Minibinder substitutions against the anti-adapter protein IraM

The target is IraM, an anti-adapter protein from Enterobacteriaceae. Its binding site consists of several strands, their neighbouring loops and the amino terminus, and the 91-residue minibinder meets it mainly with its first and third helices.

Target sequence: MEWKIIDSLVSPTTGTFFAAASSPRNLKLILWYHSDFFLRSGHHLSTSSIGIVVNGHFKKLKIFHTFPFTSEAWTDLIQKTGCPGNSPNFDNRCLNITSCQFKQCPYGIKKYNPDGKKISF

Starting binder: NQEEYFTKEQWEDAIDFLRELEEEILELIEKKSKKKSKKKVKKLKKEVRKTTRKGIKKMLSGKKGSKEGQQLFFTYLFILIILYQQIVQNN

Folding the sequences together gives this model.
Amino acid sequence: MEWKIIDSLVSPTTGTFFAAASSPRNLKLILWYHSDFFLRSGHHLSTSSIGIVVNGHFKKLKIFHTFPFTSEAWTDLIQKTGCPGNSPNFDNRCLNITSCQFKQCPYGIKKYNPDGKKISF
Amino acid sequence: NQEEYFTKEQWEDAIDFLRELEEEILELIEKKSKKKSKKKVKKLKKEVRKTTRKGIKKMLSGKKGSKEGQQLFFTYLFILIILYQQIVQNN
């Protein structure tokens, strides 16, 4: 069984991810999961006797739930997750400094402090 | 807007997908069975087959392409994925 990842989202407040996946039989689903590995568009996910394999490499994924994919559900998730990196037009600055559970951004985006003056005497 | 349900082709593919996933889980159980008791292996295989058969039977007894059929597929897909993850993680 093999799935192709067609889109992905970061959920910064939960430290989790969503992936939109398509089967070879044109079934589409949303995966809600936690991992040290962020699934991205173009990754191939499959099951094996030793676990879940992504592009030929074993990856630990903890799948919390699966959902039917619809564009409406995906758009709702984009809004509810609220990560700037989920937007294709993002300009390389992240204002979500304190509510994000990720110590290192899954998109590799540098965090921005608009004031830069968190410390005073 | 009214395209949220399975097409006839997707309905047939969904049933086949549950059968394929069942086969992969049964193969996984067999590969990991060398360290486990034959009684536990037999029970686990029976649970996987019962779950898959129940899901397919309920889908086939409903209307093709219905919202209920789609919900049944995702319910049983989720159950089978959880079983898969448990088997992979357990010795």

All structures here are models, and every effect on binding is predicted from them rather than measured. Each trial modifies the incumbent, the best design so far, and is compared with it. Substituted residues belong to the binder, and the partners they touch belong to IraM.

The first trial puts tyrosine in place of Gln70, which grazes IraM's Pro68, and tryptophan in place of Tyr84, which lies against Thr47 and Gly51 and hydrogen-bonds to the Ser48 and Gly51 backbone. Predicted binding is much stronger, and both substitutions are kept. Tyr70 rests on Pro68, while Trp84 gives up the hydrogen bonds but reaches Ile52. Broader aromatic packing probably helps, though the two contributions cannot be separated.

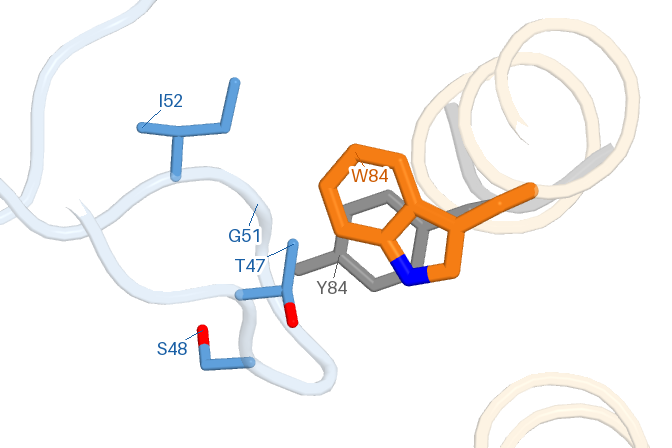
Tryptophan in place of Tyr84 near IraM's Thr47, Ser48, Gly51 and Ile52, with the old side chain gray, the new one orange and target residues blue. Here and below, any dashes link polar atoms that lie close in one sampled model; some don't hold up in repeat predictions, and the text doesn't count them.

Next comes asparagine in place of Phe17, a first-helix residue covering IraM's Met1, Trp3 and Leu27. Predicted affinity is lower, so the incumbent stays. Asn17 touches only Met1, and a small polar amide is presumably a poor cover for this hydrophobic patch.

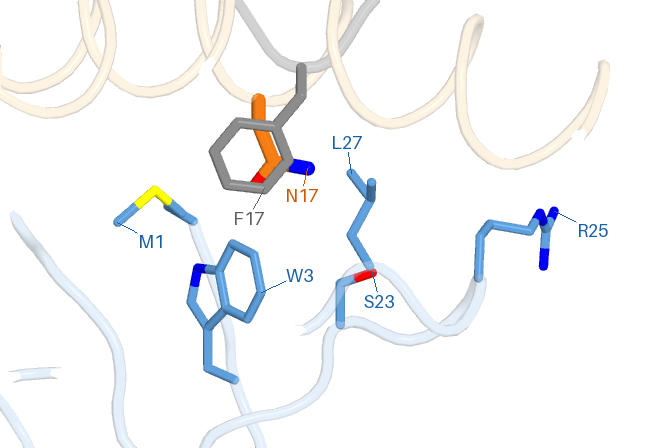
Asparagine in place of Phe17, with the target's Met1, Trp3 and Leu27.

The third trial tries isoleucine in place of the same Phe17, with glutamine in place of Tyr70, which sits on Pro68. The variant scores level with the incumbent and is not adopted. Ile17 holds Met1 and Trp3, while Gln70 has no lasting contact. Either both substitutions are neutral or one offsets the other.

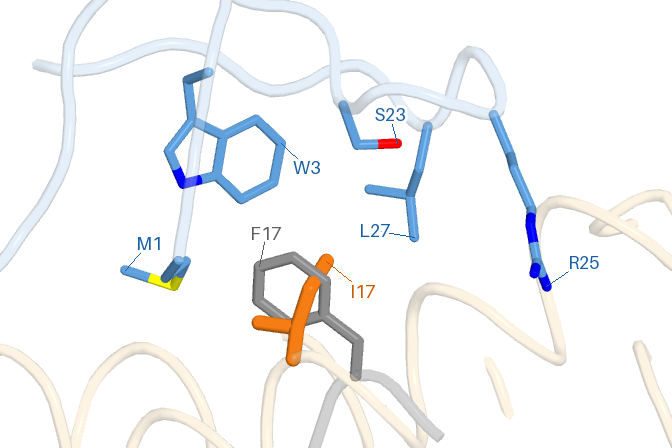
Isoleucine in place of Phe17, facing the target's Met1, Trp3 and Leu27.

The fourth puts tyrosine in place of Glu9, which has no steady partner, and valine in place of Phe74, which lies on Phe67 and Pro68 from the third helix. Predicted binding is far weaker, and both are dropped. Tyr9 finds no partner either, and Val74 touches Thr66, Phe67 and Pro68. A short, branched side chain may fill this spot less well than a ring, but the contacts alone do not explain the loss.

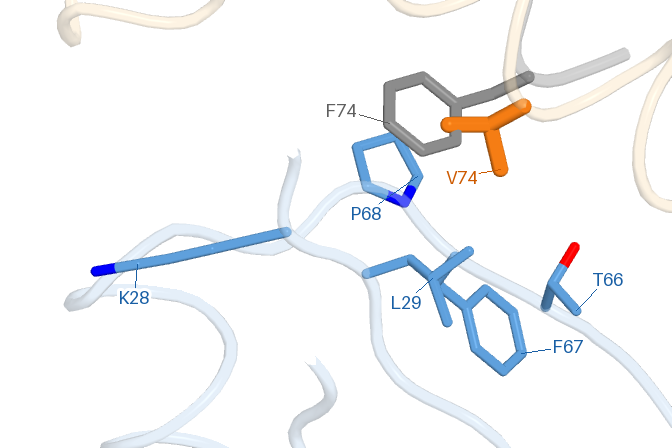
Valine in place of Phe74, near the target's Thr66, Phe67 and Pro68.

The fifth trial has leucine in place of Glu4, a loop residue near IraM's like-charged Glu72, and valine in place of Ile82, which brushes Ile63 and Phe64. This scores far below the incumbent and is discarded. Neither new residue makes a steady contact. Removing a repulsion might have been expected to help, and the small contact changes leave the result unexplained.

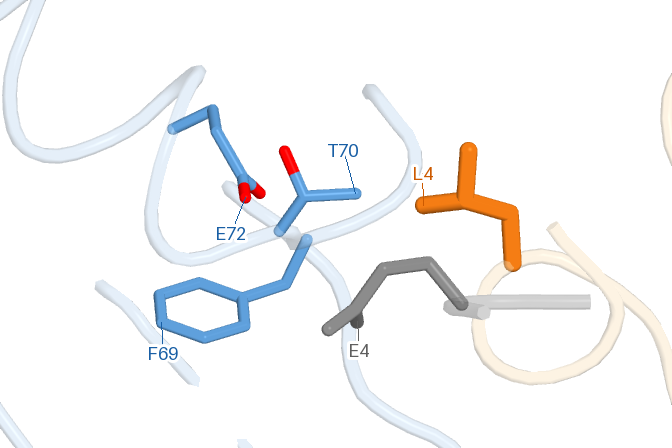
Leucine in place of Glu4, with the target's Phe69, Thr70 and Glu72.

In the sixth, proline goes in place of Glu20, which forms a salt bridge with Arg25, and alanine in place of Leu77, which lightly touches Leu29. Predicted affinity is much lower, and the incumbent stands. The variant cannot be placed reliably on IraM, so its contacts are unknown. Proline may disrupt the first helix and alanine may leave a cavity; either could be responsible.

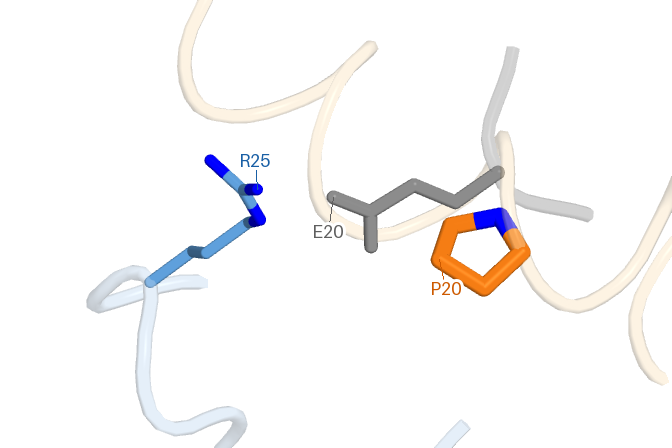
Proline in place of Glu20 near the target's Arg25, with the variant laid onto the earlier design's pose.

The seventh introduces glutamate in place of Asp13, which lies against Arg25 and pairs with its charge, and tyrosine in place of Phe74, on Phe67 and Pro68. Predicted binding is stronger, making this the incumbent. Glu13 preserves the salt bridge. Tyr74 keeps the ring contacts, adds Lys28 and Leu29, and hydrogen-bonds to the Lys28 backbone. A hydroxyl suits an exposed strand backbone, although the longer acid may share the credit.

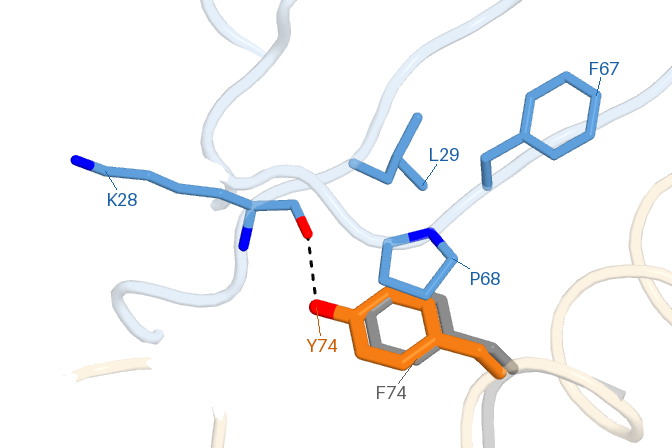
Tyrosine in place of Phe74, among the target's Lys28, Leu29, Phe67 and Pro68.

Trial eight puts tyrosine in place of Phe17, now touching Met1, Trp3, Arg25 and Leu27, and alanine in place of Ile81, which meets Met1 and Thr66. Predicted affinity is essentially unchanged, and neither is kept. Tyr17 retains Met1 and Trp3 and hydrogen-bonds to the latter, while Ala81 loses contact. The new bond may compensate for the missing packing.

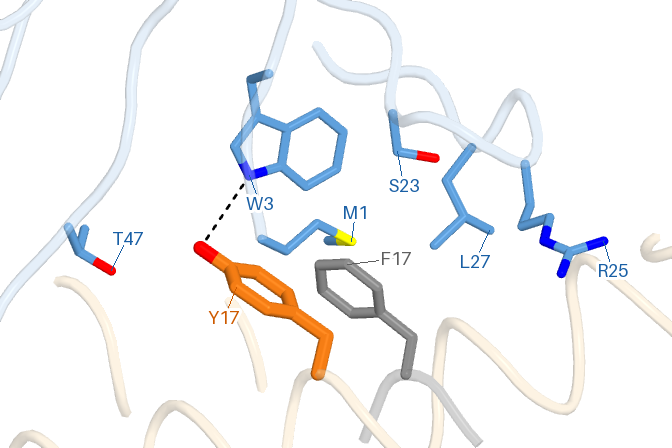
Tyrosine in place of Phe17, beside the target's Met1, Trp3, Arg25 and Leu27.

The ninth combines methionine in place of Phe6, a loop residue skimming Leu27, with asparagine in place of Leu21, which rests on Met1. The pair scores well below the incumbent and is set aside. Both new residues keep the same partners, but the binder's Glu13 loses its salt bridge. An amide is probably a poorer neighbour for methionine than leucine is, though the loop substitution could also matter.

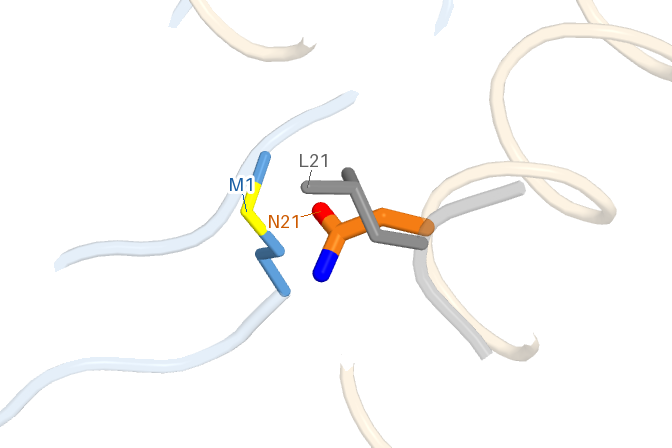
Asparagine in place of Leu21, next to the target's Met1.

The tenth uses lysine in place of both Glu24, which hydrogen-bonds to Thr47 and the Met1 backbone, and Tyr74, which spans Lys28, Leu29, Phe67 and Pro68. Much weaker predicted binding leaves the incumbent in place. The binder shifts on IraM, with Lys24 touching only Ser48 and Lys74 only Pro68. Lysine cannot accept hydrogen bonds as glutamate does, nor offer a flat ring, so both sites plausibly suffer.

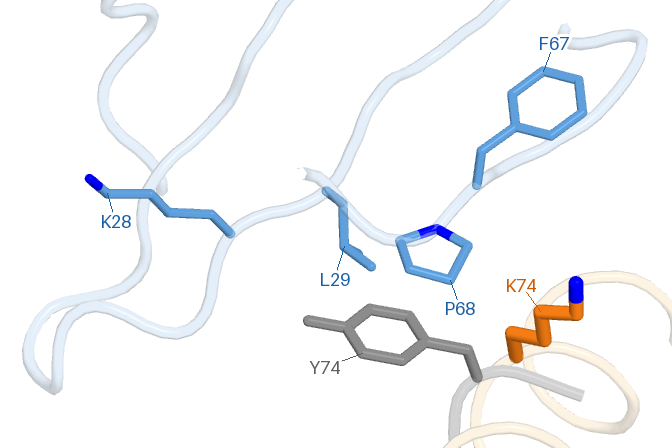
Lysine in place of Tyr74, with the target's Lys28, Leu29, Phe67 and Pro68.

Trial eleven tests isoleucine alone in place of Phe17, the ring against Met1, Trp3, Arg25 and Leu27. Predicted affinity is higher, and Ile17 is carried forward. It touches just Met1 and Trp3. The binder's Gln10 gains hydrogen bonds to the Arg25 and Asn26 backbone, while its Glu13 loses the salt bridge. A compact hydrophobe may let the helix settle closer to this loop. The third trial's tie could then reflect the loss of Tyr70, although the background also differed.

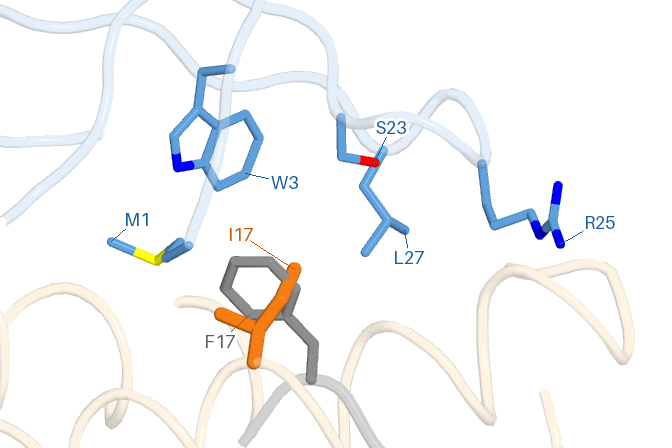
Isoleucine in place of Phe17, near the target's Met1, Trp3, Arg25 and Leu27.

The twelfth has asparagine in place of Glu3, in a loop, and arginine in place of Lys50, in the second helix; neither original engages IraM steadily. The result scores about even with the incumbent, which is retained. The replacements also stay clear of the target, consistent with tolerant positions outside the interface.

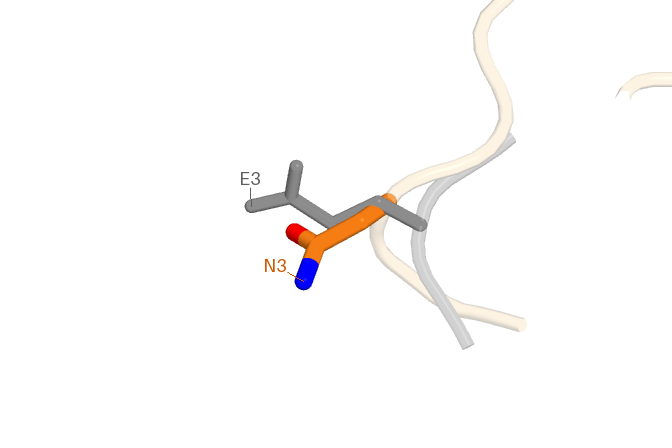
Asparagine in place of Glu3, with no target residue close enough to draw.

In the thirteenth, glycine goes in place of Leu28, which leans on Ser49, and phenylalanine in place of Tyr74, which bonds to the Lys28 backbone and covers Lys28, Leu29 and Pro68. Predicted binding hardly differs, and the incumbent continues. Gly28 only skims Ser49, and Phe74 lies on Leu29, Phe67 and Pro68 without the hydrogen bond. This suggests that the ring matters more than its hydroxyl.

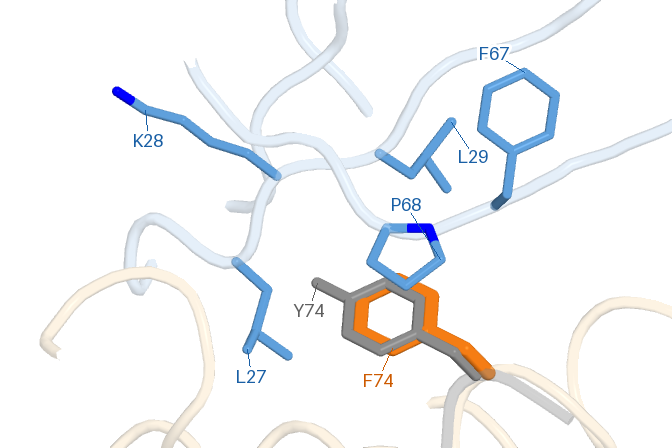
Phenylalanine in place of Tyr74, by the target's Lys28, Leu29, Phe67 and Pro68.

The fourteenth puts methionine in place of Glu13, which now hydrogen-bonds to Ser23 and the Arg25 backbone and lies against Arg25 and Leu27. Predicted binding is weaker, so glutamate stays. Met13 touches Pro24, Arg25 and Leu27 but makes neither hydrogen bond, and the binder's Ile17 comes off Met1 and Trp3. The carboxylate seems to anchor this stretch of helix in a way that hydrophobic contact cannot.

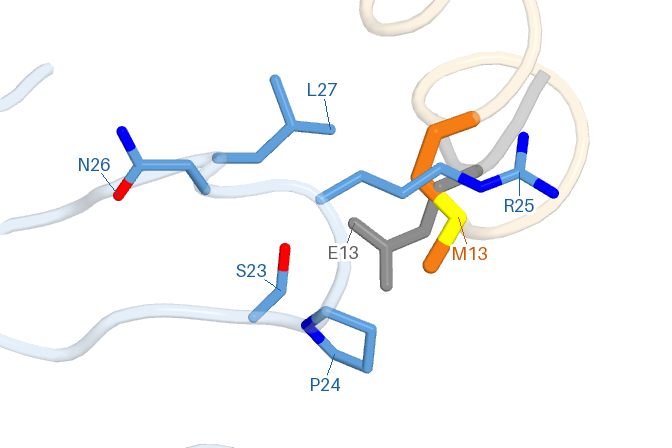
Methionine in place of Glu13, alongside the target's Ser23, Pro24, Arg25 and Leu27.

The fifteenth pairs leucine in place of Ile81, which contacts Met1, Ile63 and Thr66, with tyrosine in place of Trp84, which covers Thr47, Gly51 and Ile52 and now bonds to the Ser48 backbone. Predicted affinity is comparable, and the pair is not taken up. Leu81 keeps only Met1, while Tyr84 loses Ile52 but hydrogen-bonds to the backbone of both Ser48 and Gly51. Either aromatic appears workable in this recess.

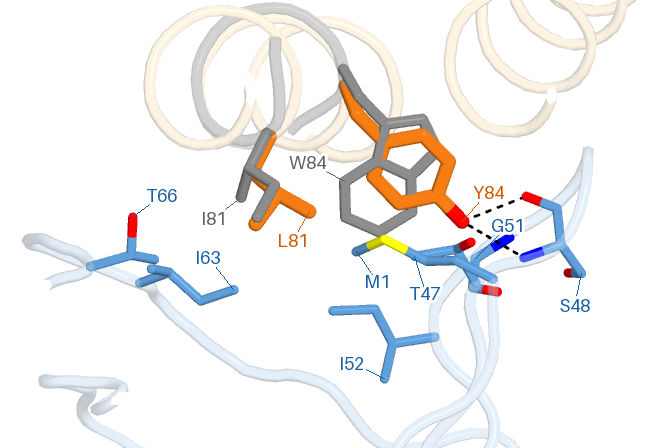
Tyrosine in place of Trp84 and leucine in place of Ile81, with the target's Met1, Thr47, Ser48, Gly51, Ile52, Ile63 and Thr66.

The sixteenth brings leucine in place of Phe73, which sits on Leu27, and tryptophan in place of Ile81, between Met1, Ile63 and Thr66. It scores far below the incumbent and goes no further. Leu73 still meets Leu27, and Trp81 reaches Met1, Trp3, Leu31, Leu45, Thr47 and Thr66, while the binder's Leu77 leaves Leu29. Despite its wider reach, the indole may crowd the interface, or the lost ring at 73 may be costly.

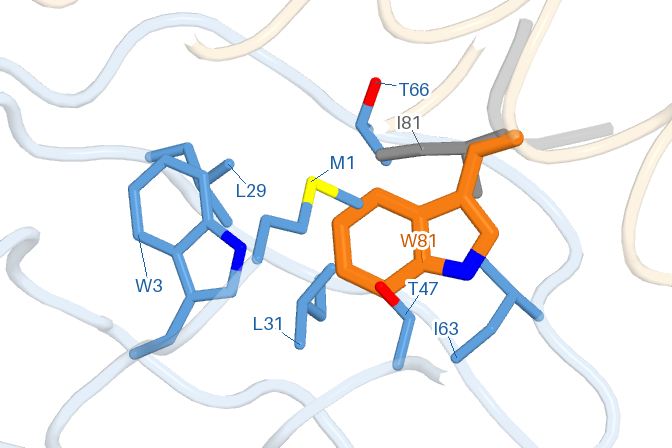
Tryptophan in place of Ile81, amid the target's Met1, Trp3, Leu31, Thr47 and Thr66.

The seventeenth puts alanine in place of Leu21, on Met1, and arginine in place of Tyr74, on Lys28, Leu29 and Pro68. Predicted affinity falls a long way, and both are rejected. Ala21 no longer reaches the target. Arg74 lies along Leu29, Phe67 and Pro68 and bonds to the Thr66 backbone, but the binder's Leu77 loses Trp3 and Leu29. Less cover for Met1 and a charge on a hydrophobic patch are both plausible causes.

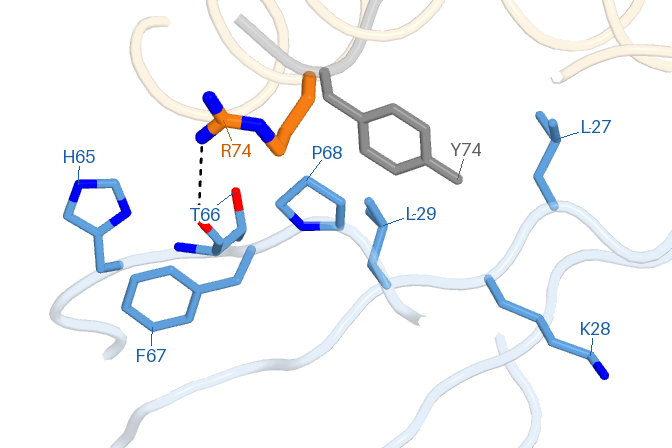
Arginine in place of Tyr74, near the target's Leu29, Thr66, Phe67 and Pro68.

The best design overall comes from trial eleven and carries Glu13, Ile17, Tyr70, Tyr74 and Trp84. Its predicted binding is far stronger than the starting binder's, and its interface is modelled with confidence.

Final binder: NQEEYFTKEQWEEAIDILRELEEEILELIEKKSKKKSKKKVKKLKKEVRKTTRKGIKKMLSGKKGSKEGYQLFYTYLFILIILWQQIVQNN

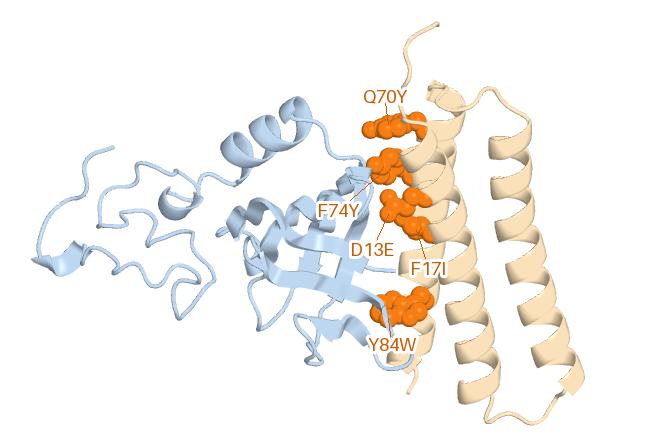
The final complex, with IraM pale blue, the binder pale orange and side chains that differ from the start as orange spheres.

Against IraM, the predictions favor a hydrophobic centre with hydrogen bonds around its rim. On the binder's first helix, that means isoleucine at 17 and leucine at 21 over the target's Met1 and Trp3 patch, Gln10 and an acid at 13 against the target's Ser23 to Asn26 stretch, and Glu24 bonded to its Thr47. On the third helix, they favor aromatics at 70 and 74 by the target's Pro68, and tryptophan or tyrosine at 84 by its Thr47 and Gly51. Binder residues Phe73, Leu77 and Ile81 fill out the centre, and Gln85 bonds to the target's Ile63 backbone.

The clearest things to avoid are asparagine at binder position 17 and methionine at 13, each tested alone. Paired substitutions also argue, less certainly, against valine or a positive charge at 74, a small or polar residue at 21, lysine at 24, proline within the first helix and tryptophan at 81. In these models, a side chain that suits its patch counts for more than one that simply touches more of the target.